Minibinder variants against the phage tail tube protein

An aspartate in an acidic loop is the landmark of this site on the phage tail tube protein. Beside the loop, the target's strands present a mixture of nonpolar side chains and further acids. The starting design, a 93-residue minibinder, meets this surface mainly with helices 2 and 3 and strand 4.

Target sequence: MSLPVEADFALIKLGDGATPTEVFAIACGLQDVNVNRTANSSDRFVRDCAKPGEVPTRKVRVNGKQLDITGSGLIDKTHIDTFEEALGTAKNYKVELYADDGTDAGDLIGTFAGPFVMTAANMAITREGGGTAEVTLANHGPWTWTPAG

Starting binder: SRRMVEGMLKSKVQVVTEEEFERNMKKLGVTERKDAFFILAAVAFQRLKRTDAKYVVARIDGRVYIFNRVDGRVYGEPMSVERFERLVRELRQ

A model of the two together, with the target as the first chain:
């Protein structure tokens, strides 16, 4: 049986911007995680000069890469200010993806790291401080993927 | 929160022990016990998916955490042990 295509959950860790050693703290736990990677391209049709009577064929130019990470998160009321500061601002993130391996927390698949902008944070908070957020991260420059293991 | 405690008392519950909490804290690379909510949410997500339990409950560092799943999405409510015990007494009369 093939394994699931998507991670079971993810942890978002947010950097504090410190130098020389940045500290990353957990900000959100995501369920229903989607990672969307895209290579934006343009096409042109190129004729082989040695065969001018033949139909041109497509050549693809990659113009850029993007990474969007979305999901629904469990948040704590103590993190509301963190989300307000982060929304619309480039910050360093680590997004850790976990898969079901028969244990409680699952097994780490790997980590996306780099600068992102949080472009959406739609929150619902309970009186006792537990709550949910719909979160979107868009890359702001290069990212790295570090597989576990 | 009263609804969460009431549901917990009437339903199948899984309890997360302190040993299980600490194991999962280490696995997730979380160093601060104040982040218990997120550690327990990760555990609850898996347990509510894998088992027929309707609630996951833990008592960590003077707080009680109760999680359930509604319409496929996990929710959690932290509360003080004091408030938890008061609600239990009121509901049992």
């Amino acid at each position: 049986m093939s394994l699931p295509v998507e991670a079971d959950f993810a942890l978002i860790k947010l950097g504090d911007g410190a130098t020389p050693t940045e500290v990353f703290a957990i900000a959100c736990g995501l369920q229903d995680v989607n990672v969307n990677r895209t290579a934006n391209s343009s096409d042109r049709f190129v004729r082989d000069c040695a065969k001018p009577g033949e139909v041109p064929t497509r050549k693809v130019r990659v113009n850029g890469k993007q990474l969007d990470i979305t999901g629904s998160g469990l948040i704590d009321k103590t993190h509301i200010d963190t989300f307000e500061e982060a929304l619309g601002t480039a910050k360093n993130y680590k997004v850790e993806l976990y898969a079901d391996d028969g244990t409680d927390a699952g097994d780490l698949i790997g980590t996306f790291a780099g600068p992102f902008v949080m472009t959406a944070a739609n929150m619902a908070i309970t009186r006792e401080g537990g709550g949910t957020a719909e979160v979107t991260l868009a890359n702001h420059g290069p990212w790295t993927w570090t597989p576990a293991g | 929160s009263r609804r969460m405690v009431e549901g917990m008392l009437k339903s199948k519950v899984q309890v997360v022990t302190e040993e299980e909490f600490e194991r999962n804290m280490k696995k997730l690379g979380v160093t601060e016990r104040k982040d218990a909510f997120f550690i327990l949410a990760a555990v609850a997500f898996q347990r509510l998916k894998r088992t027929d339990a309707k609630y996951v409950v833990a008592r960590i560092d003077g707080r009680v955490y109760i999680f359930n799943r509604v319409d496929g999405r996990v929710y959690g409510e932290p509360m003080s042990v004091e408030r938890f015990e008061r609600l239990v007494r009121e509901l049992r009369q």

All structures and effects on binding described here come from computed models of the complex, not from measurement. Each step is compared with the template, the best design up to that point. Swaps are always in the binder.

Step 1. K27R replaces a helix 2 lysine that forms a salt bridge with target D101 and hydrogen bonds with T103 and the G106 backbone. If the binder is given this swap, it is expected to bind about as well as before. Arginine keeps those contacts and also pairs with target D107. An extra salt bridge may be worth little where water competes for the charges. The template keeps K27.

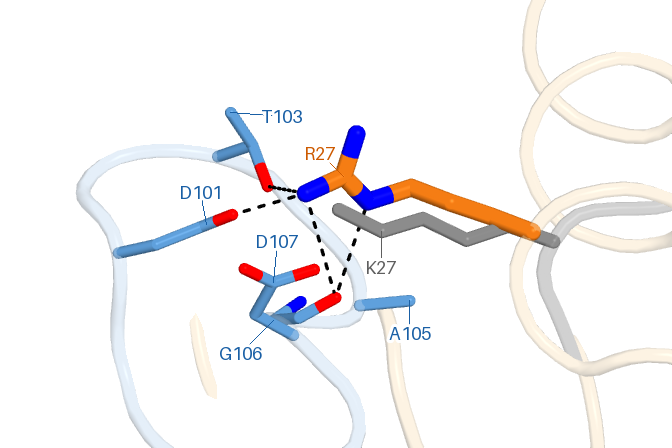
K27R beside target D101, T103, G106 and D107, with the old side chain gray, the new one orange and target residues blue. Throughout, dashed lines are the polar contacts of just the one model drawn; the discussion ignores those that don't recur across predictions.

Step 2. L28P changes a helix 2 leucine that rests against target F9, L11, Y98 and A105. Predicted binding goes down. Proline touches only target L108, and binder K27 loses its salt bridge, although the binder's G29 backbone gains a hydrogen bond to target K13. Proline probably leaves the nonpolar patch uncovered and, lacking an amide hydrogen, may also distort the helix. L28 stays.

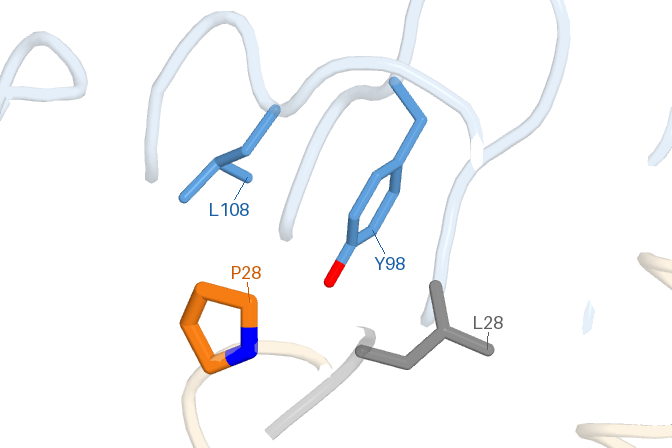
L28P near target Y98 and L108, with the old binder laid onto the new pose.

Step 3. R50F exchanges a helix 3 arginine that pairs with target D100 and lies along G102 and T103, hydrogen bonding to their backbone. In the model, this swap strongly disfavors binding. The variant cannot be placed reliably on the target, so its contacts are unknown. A phenyl ring offers neither the charge nor the hydrogen bond donors that this acidic loop appears to need. The swap is dropped.

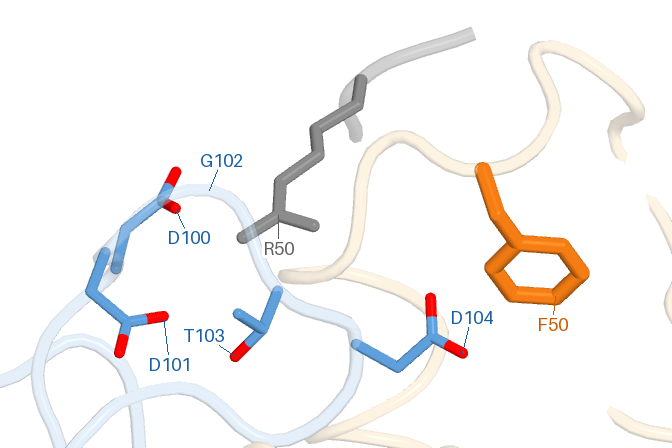
R50F laid onto the earlier design's pose, beside target residues D100 to D104.

Step 4. Y75V shortens a strand 4 tyrosine that leans on target T132. The computed consequence is that binding improves. Valine only grazes target L74 and T132, while binder R23 gains a salt bridge to target D104 and binder N24 loses its packing against target A105. These contacts do not clearly explain the gain, though a branched residue like valine may steady the strand. Y75V enters the template.

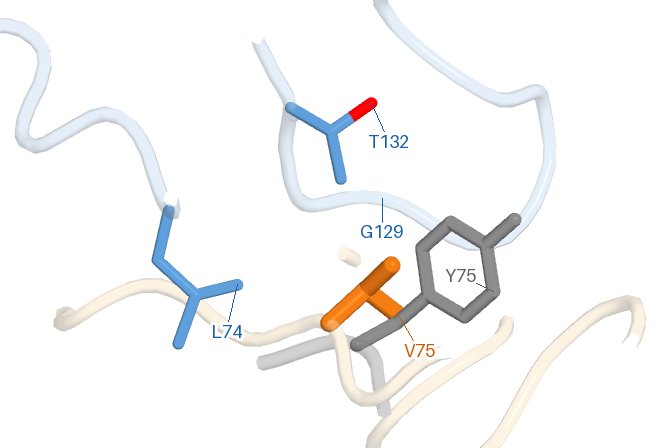
Y75V with target L74, G129 and T132.

Step 5. F37Y adds a hydroxyl to a helix 3 ring that sits against target L74, I75 and D76. Modeling suggests that the binder loses a great deal of affinity. Tyrosine hydrogen bonds to the target's I75 backbone and still touches I75 and D76, but it leaves L74 and the binder shifts position. Accommodating the hydroxyl probably pulls the ring out of its nonpolar seat. F37 is retained.

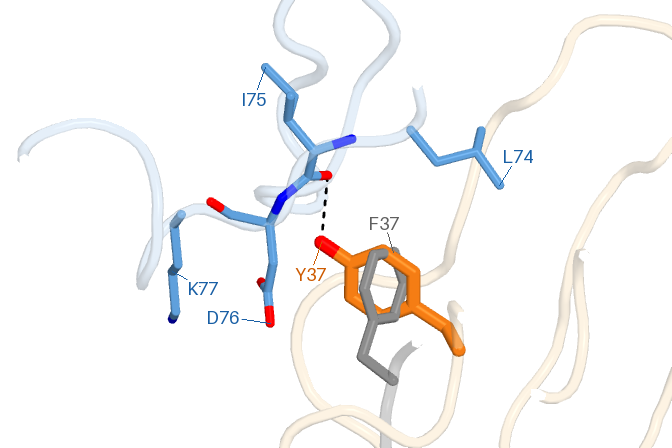
F37Y with target L74, I75, D76 and K77.

Step 6. A42F enlarges a helix 3 alanine in contact with target F9. The variant's predicted grip neither tightens nor loosens. The ring reaches target F9, L11, Y98 and A105, but binder R23 and N24 give up polar contacts with target D104 and A105, respectively. The added packing and the lost bonds may cancel. The template keeps A42.

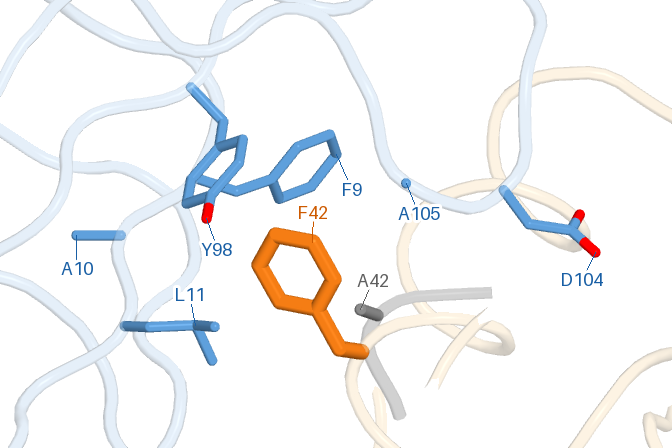
A42F among target F9, L11, Y98 and A105.

Step 7. P78Y replaces a strand 4 proline that has no lasting contact with the target. Given this swap, the binder is expected to bind better. Tyrosine hydrogen bonds to target D76 and lies against D76 and G129, and its backbone forms a hydrogen bond with that of G129. Both the new side chain and the removal of proline, which suits strand pairing poorly, could contribute. P78Y joins Y75V in the template.

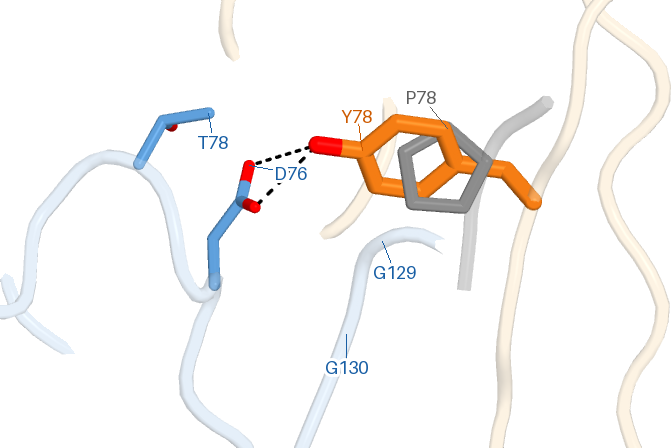
P78Y with target D76, T78, G129 and G130.

Step 8. L28Q alters the leucine that now touches target L11, Y98 and A105 and makes a backbone hydrogen bond to K13. Computed binding goes down. Glutamine trades these contacts for a hydrogen bond to the target's A105 backbone. Like proline, it fails to cover the nonpolar patch, which suggests that this packing is what matters here. The swap is not kept.

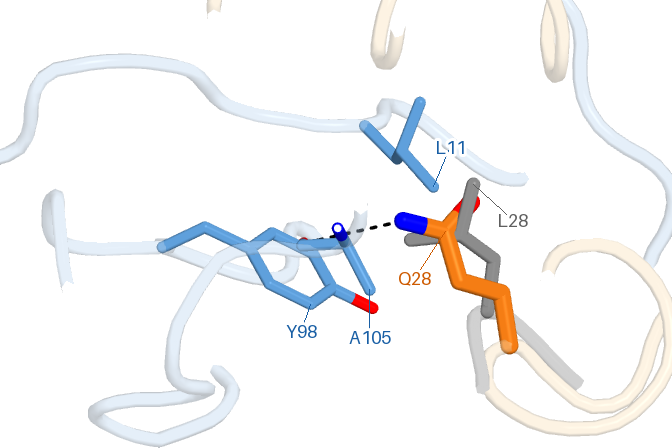
L28Q with target L11, Y98 and A105.

Step 9. V43N puts an amide in place of a helix 3 valine that abuts target D104. This change within the binding region is predicted to disfavor binding. Asparagine still touches D104 and bonds to its backbone, but binder R23 and N24 lose their polar contacts with that loop. The new bond may come at the expense of its neighbors, and asparagine is also a poor helix former. V43 stays.

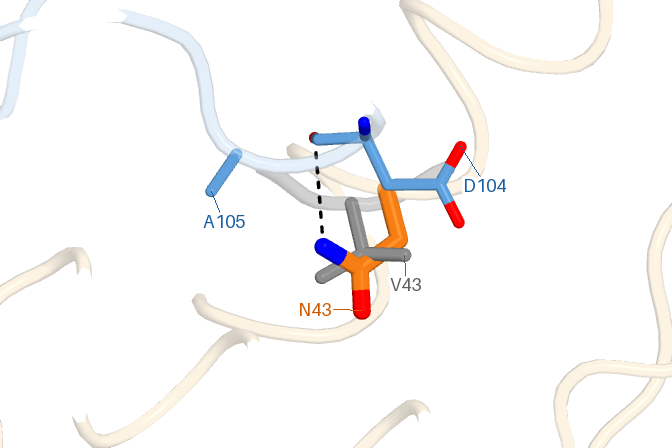
V43N beside target D104 and A105.

Step 10. Q46R and R83E come together. In helix 3, Q46 touches target D100, D104 and A105. In helix 4, R83 pairs with target E128 but lies near the like charge of target R127. With both swaps, modeled binding improves. R46 forms a salt bridge with target D8 while staying against D100 and D104, and E83 makes no persistent contact. The new salt bridge, relief of repulsion, or both could be responsible. Both swaps pass into the template.

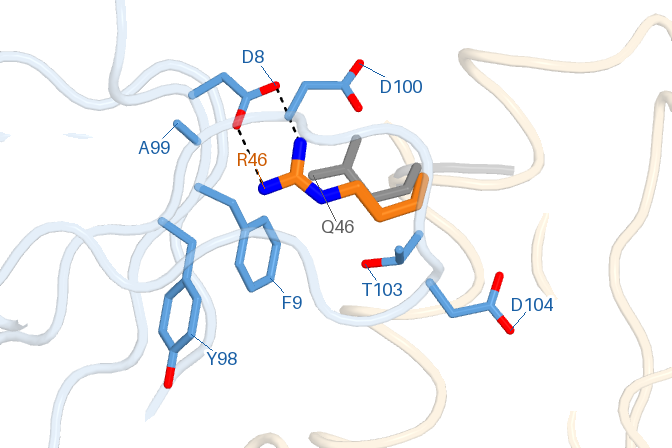
Q46R with target D8, F9, D100 and D104.

Step 11. F45R replaces a helix 3 ring lying across target D8, F9 and Q31. Modeling suggests that the binder loses affinity. Arginine touches the same residues, adding a salt bridge to D8 and hydrogen bonds to the D8 and Q31 backbone, while binder R73 loses its packing against target Q31 and S72. The new bonds may not repay the cost of stripping water from a charge beside target F9. F45 remains.

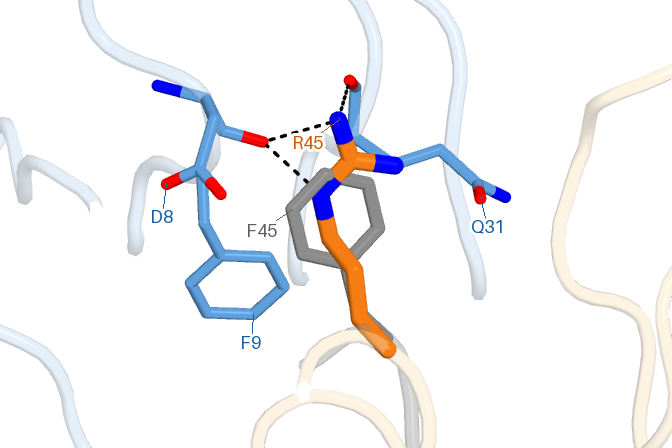
F45R against target D8, F9 and Q31.

Step 12. K27H is combined with Y78R. In the template, K27 now touches only target A105, while Y78 bonds to target D76 and rests on D76 and G129. The variant's predicted grip loosens. Histidine keeps the A105 contact and bonds to the target's G106 backbone. Arginine pairs with target D76 and bonds to T78 but leaves G129, and binder F37 and F38 lose some packing. Losing the tyrosine ring may be the cause, but the swaps are not separated. Neither is kept.

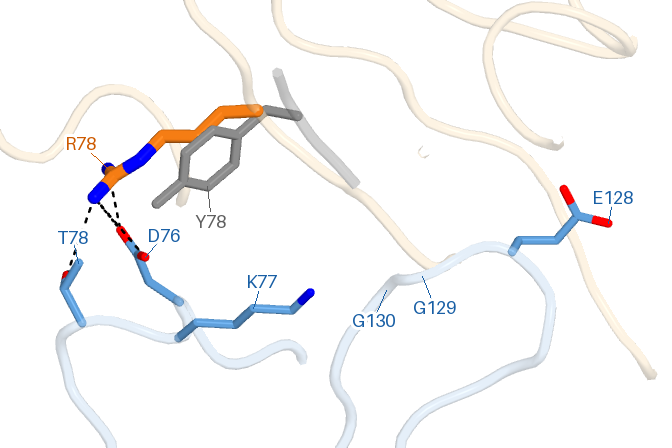
Y78R with target D76, T78, G129 and G130.

Step 13. R47E reverses the charge of a helix 3 arginine paired with target D104. If the binder is given this swap, it is predicted to bind worse. Glutamate finds no stable partner on the target. Binder K27 picks up salt bridges to target D104 and D107, but binder V43 and R46 lose their contacts with target D104 and D8, respectively. Repulsion from the acidic loop is the probable reason. The template keeps R47.

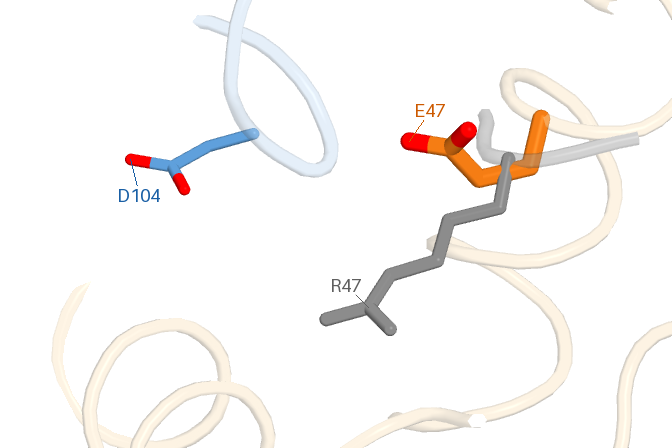
R47E next to target D104.

Step 14. F45I puts a branched aliphatic side chain where the ring meets target D8, F9 and Q31. Predicted binding stays about level. Isoleucine touches only F9, and binder R46 gains hydrogen bonds to the backbone of target D104 and A105. Read alongside F45R, this suggests that nonpolar contact with F9 matters more than aromatic character. The template is unchanged.

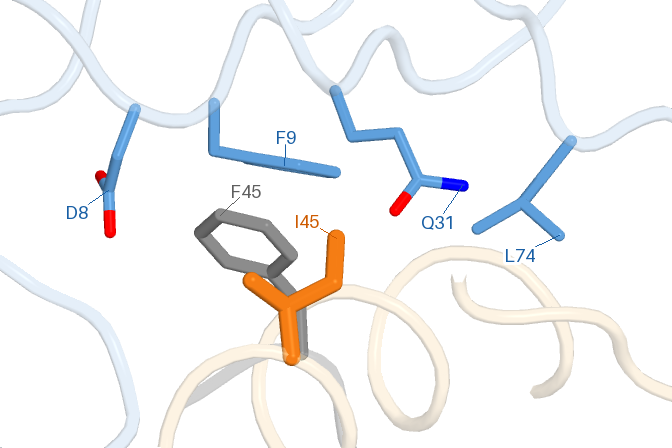
F45I with target D8, F9, Q31 and L74.

Step 15. F45M and R50L both fall in helix 3. F45 covers target D8, F9 and Q31, while R50 now pairs with target D104, lies along G102 and T103, and bonds to the G102 backbone. Together the swaps strongly disfavor binding in the model. Methionine reaches target F9, Q31 and L74, whereas leucine merely brushes target D100. The results for F45I and R50F point to the missing arginine as the likelier cause, although neither swap is tested alone. Both are dropped.

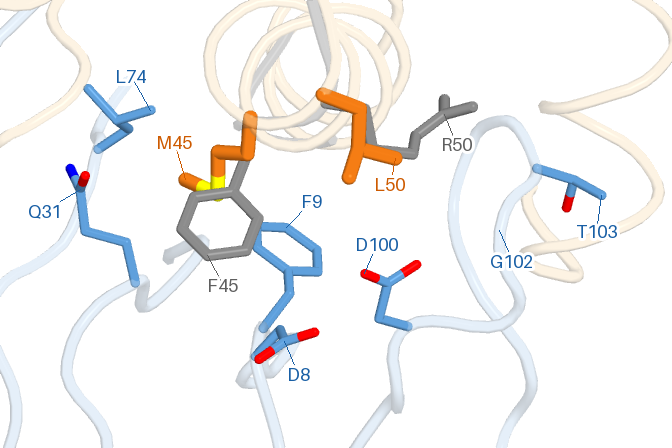
F45M and R50L with target F9, Q31, L74, D100, G102 and T103.

Step 16. R46L is paired with Y78R. R46 bridges to target D8 and touches D100 and D104, and Y78 engages target D76 and G129. The computed result is that binding worsens. Leucine contacts target D8, F9, D100 and A105 but cannot form a salt bridge. Arginine again pairs with target D76 and leaves G129. Either loss could matter, since Y78R appears only alongside other swaps. The template stands.

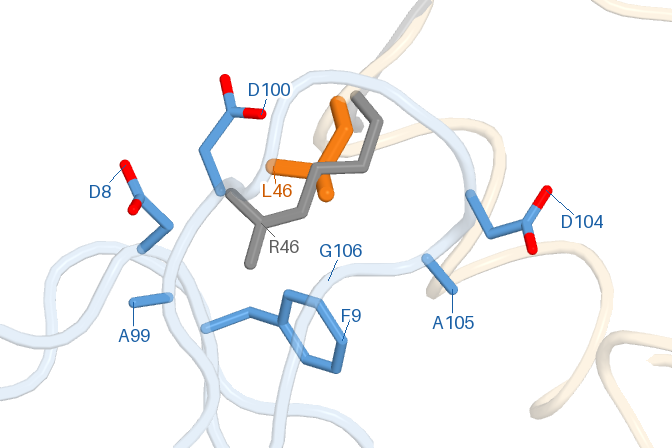
R46L with target D8, F9, D100, D104 and A105.

The best design of the series is the template from step 10, carrying Q46R, Y75V, P78Y and R83E. Its predicted binding is far better than that of the starting design, and its interface is modeled with confidence.

Final binder: SRRMVEGMLKSKVQVVTEEEFERNMKKLGVTERKDAFFILAAVAFRRLKRTDAKYVVARIDGRVYIFNRVDGRVVGEYMSVEEFERLVRELRQ

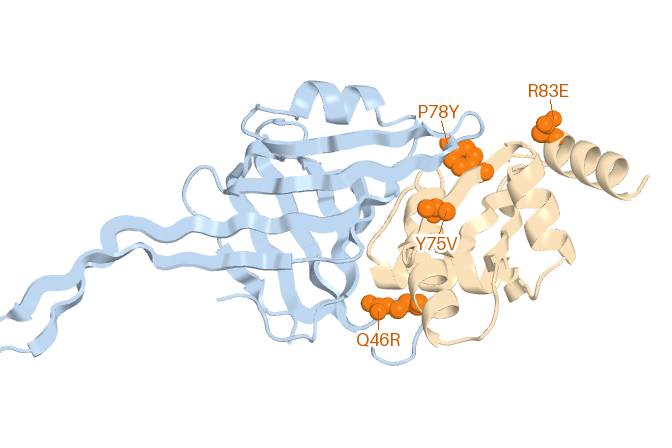
The whole final complex, with the target pale blue, the binder pale orange and the side chains that differ from the start as orange spheres.

Against this target, the predictions favor positive charge on helix 3 facing the acids: binder R47 and R50 at the loop around target D104, with binder R46 and K49 beside target D8. They also favor nonpolar contact, with leucine at binder position 28 against target L11 and Y98, phenylalanine at 37 against target L74 and I75, valine at 43 beside the loop, and phenylalanine or isoleucine at 45 over target F9. On the binder's strand 4, they prefer valine to tyrosine at 75, and at 78 a tyrosine that reaches target D76 and G129. Arginine at 27 and phenylalanine at 42 are tolerated without predicted benefit.

The models argue against a nonpolar residue at binder position 50, a ring hydroxyl at 37, an acid at 47 and proline at 28. They also disfavor glutamine at 28, asparagine at 43 and arginine at 45, where new hydrogen bonds do not appear to make up for the nonpolar side chain removed.